# Designing a minibinder against a Mycolicibacterium STAS domain-containing protein

Target, a STAS domain-containing protein from Mycolicibacterium: MHWGRTGVLVSVAGRINAANADRFISRVHCAACGDWLVVDVTALESIDNSGISALDAINIRCERIGVRWALVAGDVVQHAVRHCGLNTVVPISASLTEALVSVQGHPSRQ

Starting binder: PPPPPPRPLIYIIVVPIYIPRRRSSAEAALRAAMPPLAELRRPAEEEEEDEEEFEFLIRRYVSRVYAILRRLLADD

Predicted structure:
């Protein structure tokens, strides 16, 4: 396994809604400056469309800047992401261990 | 009638991780004590949070993360 030298975990608890989605996005964007990122939302009580849009924005930025990332989500968030169709683009893991392994990446690059 | 208690705030914990390339250095770093709380809790805009609850959440989460990383590095 080729370990990424620098990474960040962002854990979120409470509720994401329109009042705080921008703060969430800003915190993640500031943190996503190393080799990998894990966003752990298993402790979220609820997430609305603003929160779902934030996950989409995080994915778009990670793809743009080349940060490997994974979302650790419980049933509530997984269901919401699938309902919106983001499960095909947002890299969802069921556990923190799975996410940490998944973001270490592969050495094959061009 | 008075409104219910304030709704829970959003808590955001940011845990920076540095893994040295040499395995012995990585194992030693992860074996060391948890990072100081001050390194984990800043950004500037969260000064109104319940400090005791936030500190407790950070310590538990960081302990879990470091335990997972130690196991993964040992298996590698």

All structures and changes in binding described here are computed predictions, and none has been checked by experiment.

## Round 1

What happens when I68->V shortens a side chain in the binder's second helix?

Result: A predicted gain. I68 rests against target L96, T97 and L100, whereas valine reaches only L96 and T97. Binder Y61 and L72 also lose some packing, so the contacts do not explain the improvement. This design becomes the parent, the one that further substitutions build on.

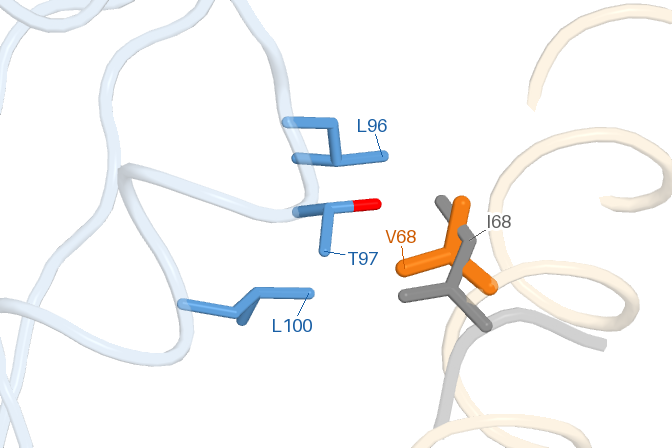
I68->V beside target L96, T97 and L100, with the old side chain gray, the new one orange and target residues blue. Dashes in these pictures mark polar contacts in a single prediction; the description keeps to bonds found in a majority of the models.

## Round 2

How does the binder fare with E46->Y, Y61->W and L73->Q together?

Result: A large predicted loss. Binder position 46 gives up its salt bridge to target R27 and its packing against R23, while position 73 lets go of target W3. The new W61 retains the hydrogen bond to target D40. The lost interactions are plausible causes, but no substitution is isolated. The parent stays.

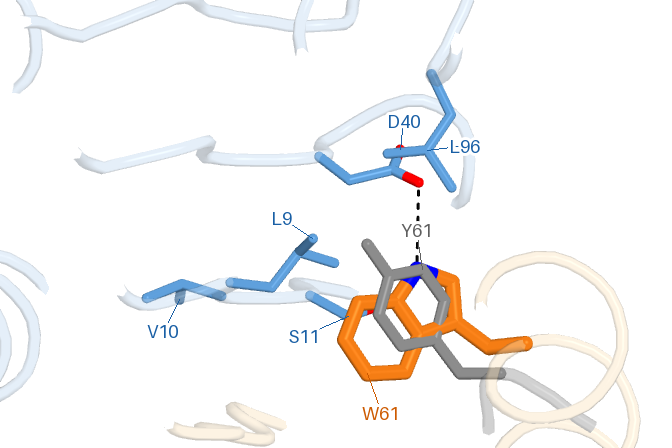
Y61->W with target L9, V10, S11, D40 and L96.

## Round 3

Does it matter if M34->R puts a charge in a binder loop?

Result: The calculation disfavors it, and M34 is kept. Neither side chain makes lasting contact with the target, and the binder's second helix actually gains packing against target L100 and V101. The contacts leave this loss unexplained.

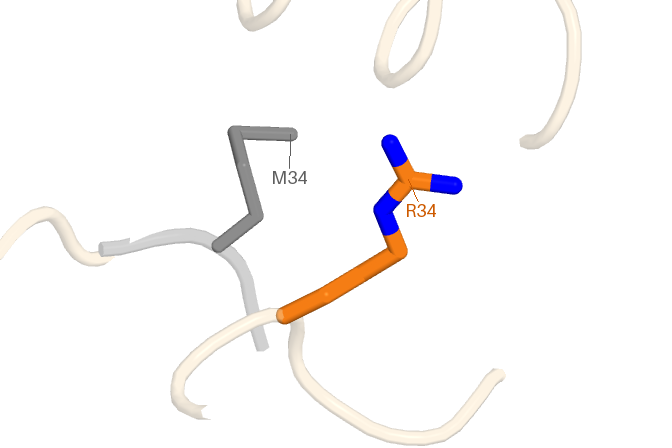
M34->R, with no target residue near enough to draw.

## Round 4

What comes of combining I12->R, L57->Y and D76->M?

Result: The variant is far less likely to bind, by the model, and is dropped. In the parent, I12 lies against target R23, F24 and R27, while binder L57 and D76 only graze the target. The variant cannot be placed reliably. An arginine repelled by the target's arginines is a reasonable suspect, though the other substitutions may contribute.

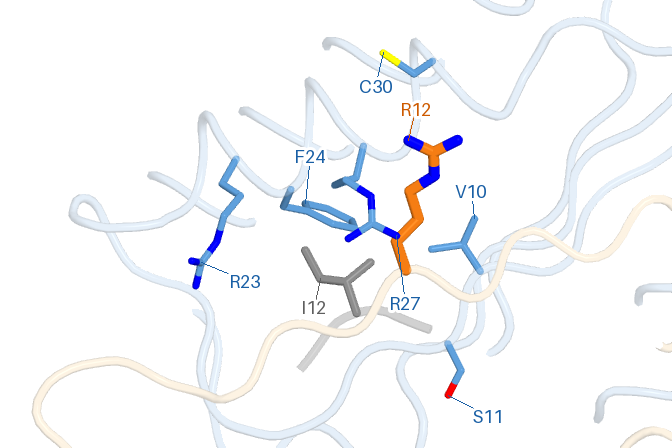
I12->R overlaid on the parent's pose, near target R23, F24 and R27.

## Round 5

What does P8->N do in the loop before the binder's strand?

Result: Essentially no predicted change. Proline has no steady partner, while asparagine brings a backbone hydrogen bond with target N20. Such a bond may do little more than replace one with water. The parent keeps P8.

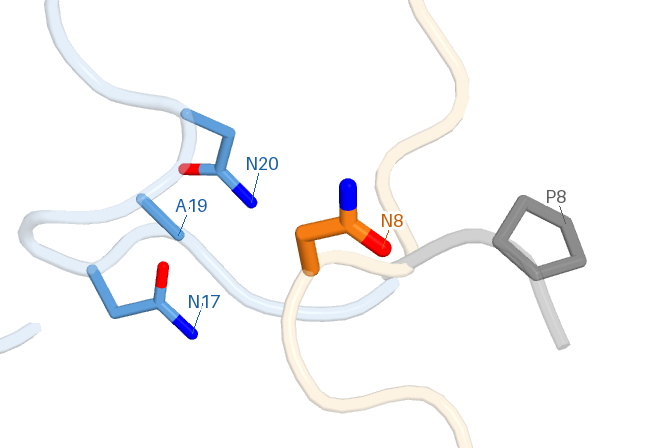
P8->N near target N17, A19 and N20, with the parent overlaid on the new pose.

## Round 6

Near the end of the binder's second helix, what is the effect of L73->E?

Result: It is predicted to be very harmful, and L73 stays. Leucine covers target W3, and with glutamate the model finds no dependable arrangement of the complex. Glutamine here also loses the W3 contact in round 2, suggesting that this aromatic ring needs a nonpolar neighbor.

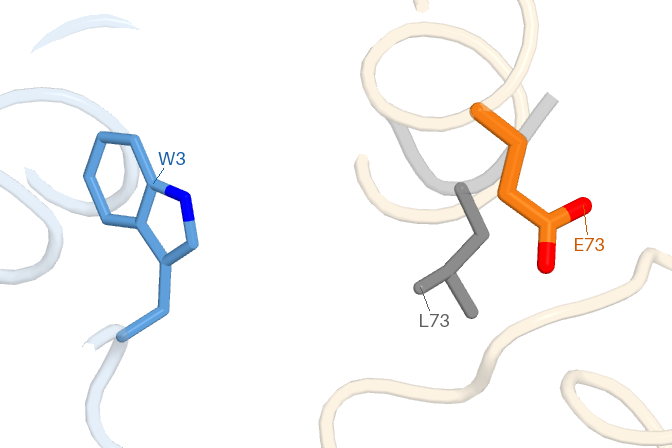
L73->E beside target W3.

## Round 7

How does the calculation treat R21->S, in the loop after the binder's strand?

Result: It is neither favored nor disfavored. Binder R21 presses against target R5, bringing like charges together. Serine removes that pairing and hydrogen-bonds to R5, but gives up the packing. These effects may cancel, or the site may matter little. The parent is unchanged.

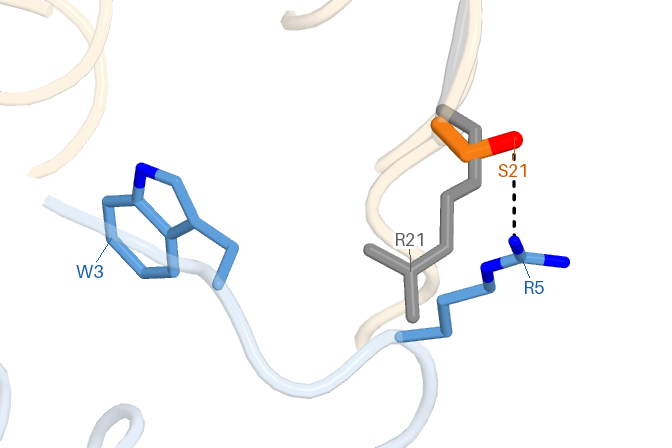
R21->S with target W3 and R5.

## Round 8

What if I10->V trims a side chain on the binder's strand?

Result: The substitution is predicted to be harmless, with no gain. Isoleucine touches target V12 and N20. Valine keeps N20, loses V12 and adds a backbone hydrogen bond with target R23, which also pairs with binder E45. The trade appears even, and I10 remains.

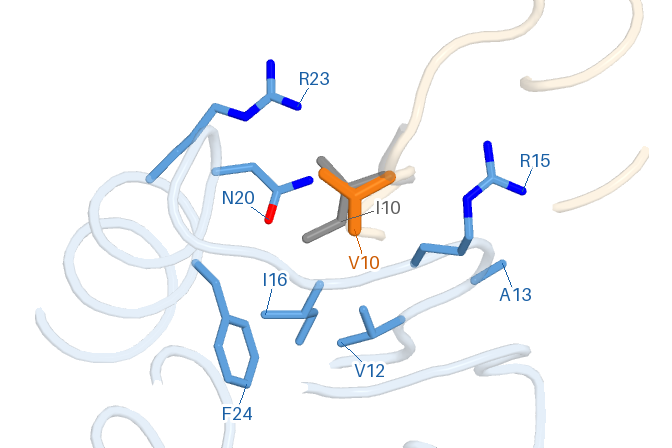
I10->V among target residues including V12, N20 and R23.

## Round 9

What follows when P43->Y places an aromatic ring in a binder loop?

Result: Predicted binding stays about level. Proline makes no regular contact, whereas tyrosine brings a backbone hydrogen bond with target R27, and binder E47 gains a salt bridge to target R23. The ring itself finds no steady packing, perhaps explaining the indifference. It is not carried forward.

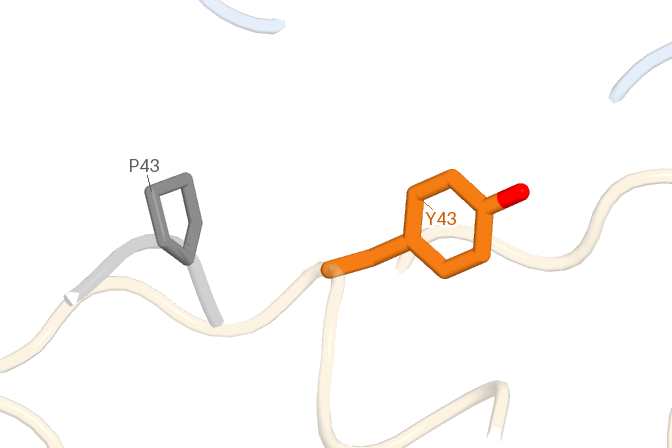
P43->Y with the parent overlaid on the new pose and no target residue close enough to show.

## Round 10

How do I12->Q, I13->F and E46->R perform as a set?

Result: The calculation strongly disfavors them, so the parent stands. Binder Q12 still meets target F24 and R27 but loses R23. Binder F13 keeps the backbone pairing with target S11 and adds packing there, while binder R46 loses the glutamate's hold on target R23 and R27. A polar group against F24 and a reversed charge near the arginines could both be costly, but their shares cannot be separated.

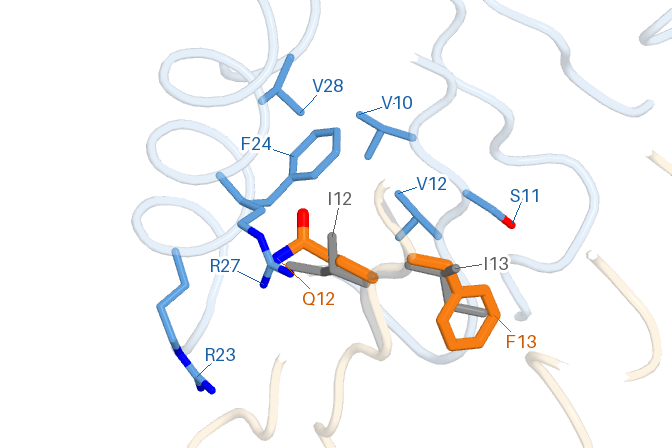
I12->Q and I13->F with target residues including S11, R23, F24 and R27.

## Round 11

Just ahead of the binder's strand, what does L9->Q change?

Result: The variant is about as likely to bind, by the model. Both residues form the same backbone hydrogen bond with target R15. Because the main chain supplies this contact, the side chain probably matters little. The parent retains leucine.

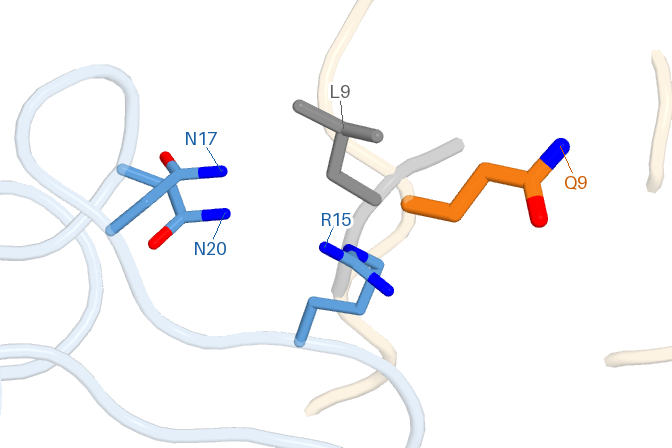
L9->Q near target R15, N17 and N20.

## Round 12

What happens when R21->E reverses a charge on the binder?

Result: No appreciable predicted gain or loss. Glutamate preserves the packing against target R5 and turns the like-charge pairing into a salt bridge, and binder P8 now touches target N17. Since arginine, serine and glutamate all fare alike, position 21 seems to contribute little. R21 stays.

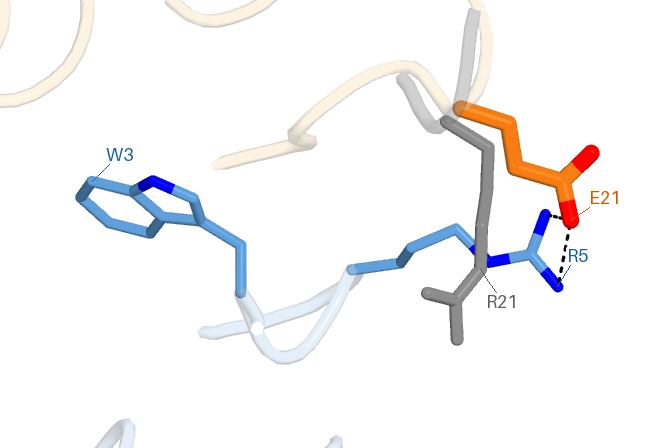
R21->E with target W3 and R5.

## Round 13

Where do P8->N, V14->I and A26->V take the design?

Result: They are favored by the calculation. On the binder's strand, V14 only brushes the target, while the larger isoleucine settles against target R27 and A31. Binder N8 hydrogen-bonds with target N17 and N20 and touches A19. Binder position 26 has no steady contact either way.

P8->N alone is neutral in round 5, so better filling at position 14 is an attractive explanation, although an untested one. All three substitutions enter the new parent.

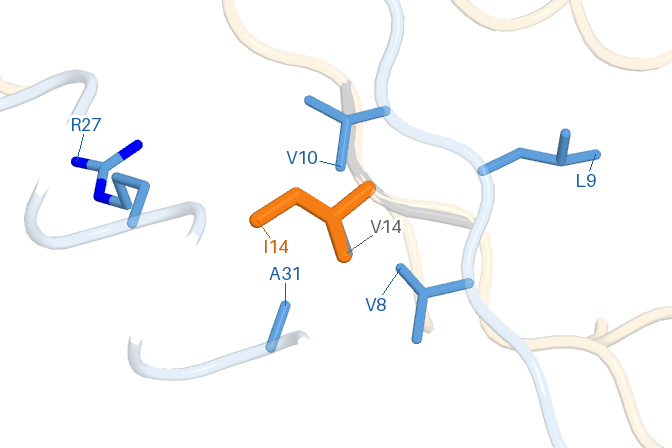
V14->I with target V8, L9, V10, R27 and A31.

## Round 14

What does I12->K do on its own?

Result: The predicted loss is large, and I12 is retained. Lysine still lies along target R27 but no longer meets F24. Other contacts slip too, including binder L9 with target R15 and binder I19 with target W3. Together with the arginine and glutamine variants, this suggests that position 12 needs a hydrophobic side chain against target F24.

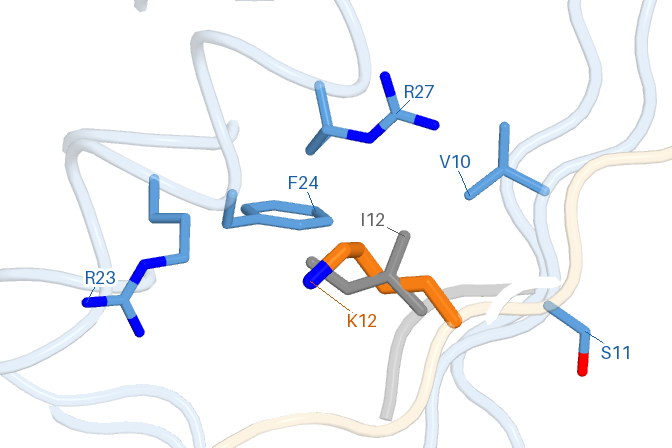
I12->K near target V10, S11, R23, F24 and R27.

## Round 15

How does the binder's strand respond to P16->A?

Result: Binding becomes much less likely, by the model. Proline only skims target G7 and V8, and alanine skims G7. Binder E45 loses a salt bridge to target R27, while binder Y11 gains packing against target A13. These shifts hardly explain so large an effect. Proline's ring may hold the strand in a suitable shape, and it stays in the parent.

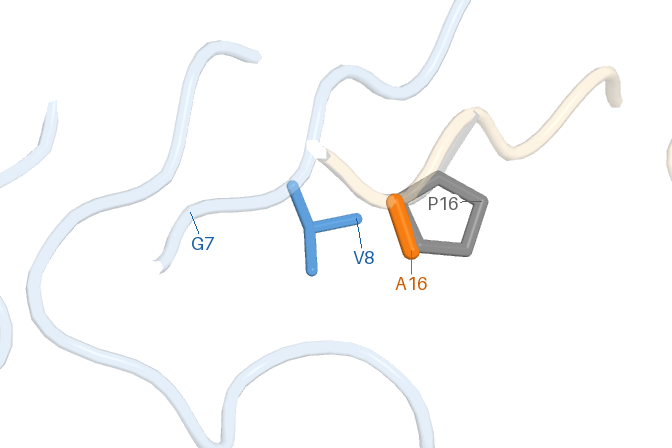
P16->A beside target G7 and V8.

## Round 16

What is the combined effect of I10->V, I19->F and L30->V?

Result: A predicted loss, leaving the parent in place. Binder position 10 exchanges target V12 for R15 while keeping N20. Binder F19 maintains the backbone bond with target R5, but leans on R5 instead of W3. Binder position 30 has no lasting contact before or after. Since I10->V is neutral on an earlier parent, suspicion falls more on the other two substitutions.

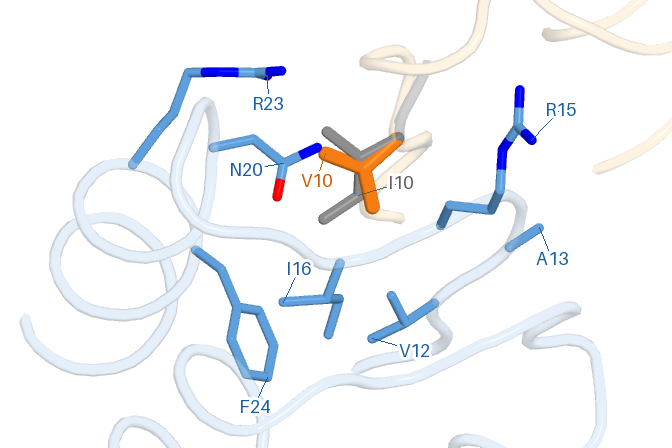
I10->V with target residues including V12, R15 and N20.

## Round 17

And what if I10->V comes with I19->N and V65->M?

Result: This set is predicted to be very harmful and is discarded. In the parent, I10 meets target V12 and N20, binder I19 meets target W3, and binder V65 sits against target L9. The variant has no trustworthy modelled pose. Asparagine may be too polar for W3, or methionine too long for the space by L9, but neither is tested alone.

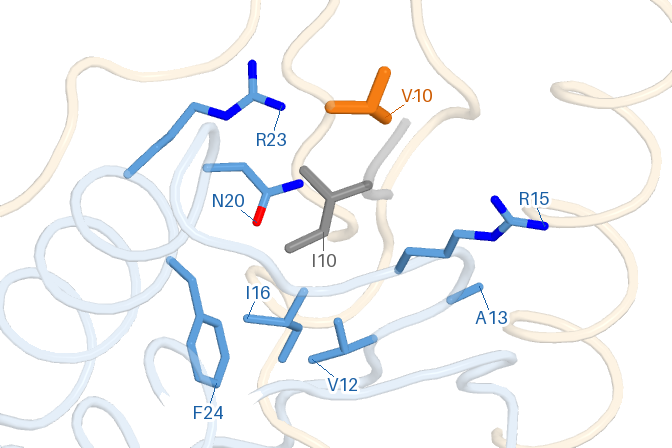
I10->V overlaid on the parent's pose, near target V12, R15 and N20.

## Round 18

What does I13->M bring to the middle of the binder's strand?

Result: It is predicted to be helpful. Methionine preserves the backbone bond with target S11 and adds packing against S11 and V12. Elsewhere, binder I12 regains target R23 and binder D76 hydrogen-bonds to target W3.

A longer, flexible side chain may follow this surface better. Phenylalanine also adds packing in round 10, where the accompanying substitutions obscure its effect. The M13 design becomes the parent.

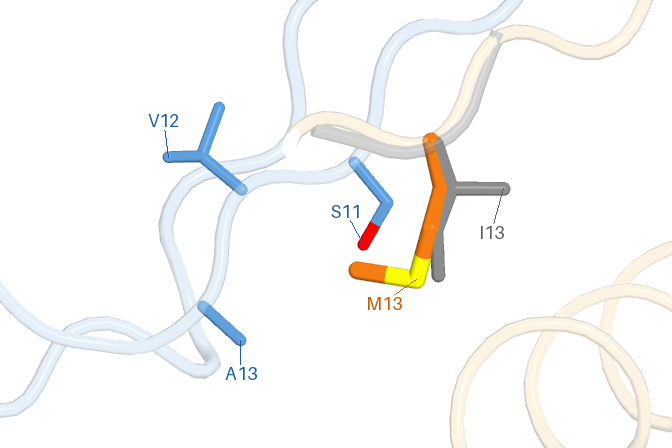
I13->M with target S11, V12 and A13.

## Round 19

How do I19->F and L30->V fare alongside F54->Y?

Result: The calculation disfavors the combination, and it is not adopted. Binder F19 keeps the contacts with target W3 and R5 and adds W36, while binder positions 30 and 54 remain without steady partners. Salt bridges form with target R23 and R27, but binder N8 loses its hold on target N17, A19 and N20. I19->F and L30->V appear together in both of their rounds, so neither can be singled out.

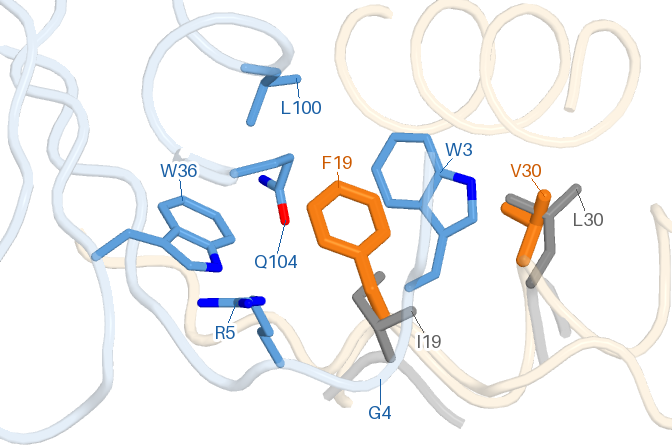
I19->F and L30->V, with target residues including W3, R5 and W36.

## What the predictions favor

The best design comes from round 18 and carries P8->N, I13->M, V14->I, A26->V and I68->V. It shows a large predicted gain over the start, with a confidently modelled interface.

Final binder: PPPPPPRNLIYIMIVPIYIPRRRSSVEAALRAAMPPLAELRRPAEEEEEDEEEFEFLIRRYVSRVYAVLRRLLADD

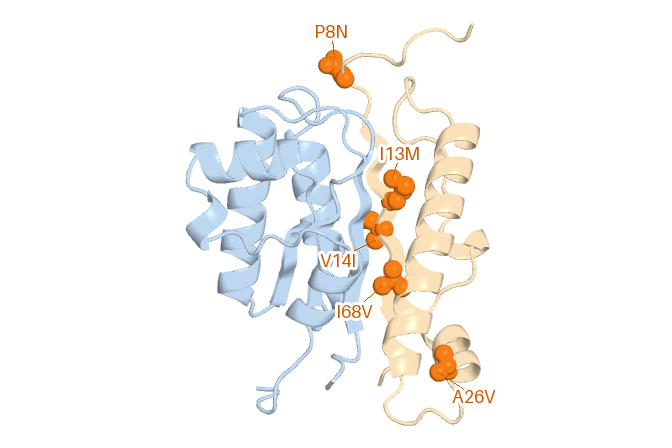
The final complex, with the target pale blue, the binder pale orange and side chains that differ from the start as orange spheres.

The predictions favor a binder whose backbone, at alternating positions from 9 to 19, pairs with target R15, A13, S11, L9, G7 and R5. Along that stretch, they favor hydrophobic I12 against target F24, methionine at 13 over target S11 and V12, and proline at 16. Isoleucines at 14, against target R27 and A31, and at 19, against target W3, are supported only by combined substitutions.

On the binder's second helix, the calculation prefers compact valine at 68 beside target L96 and T97, and nonpolar leucine at 73 against target W3. The best design also keeps Y61 bonded to target D40, binder V65 against target L9, and loop glutamates facing target R23 and R27, though their individual worth is untested.

The predictions argue against charged or polar residues at binder positions 12 and 73, alanine at 16 and arginine at 34. They give little reward for an extra loop hydrogen bond or salt bridge alone, as at positions 8, 21 and 43.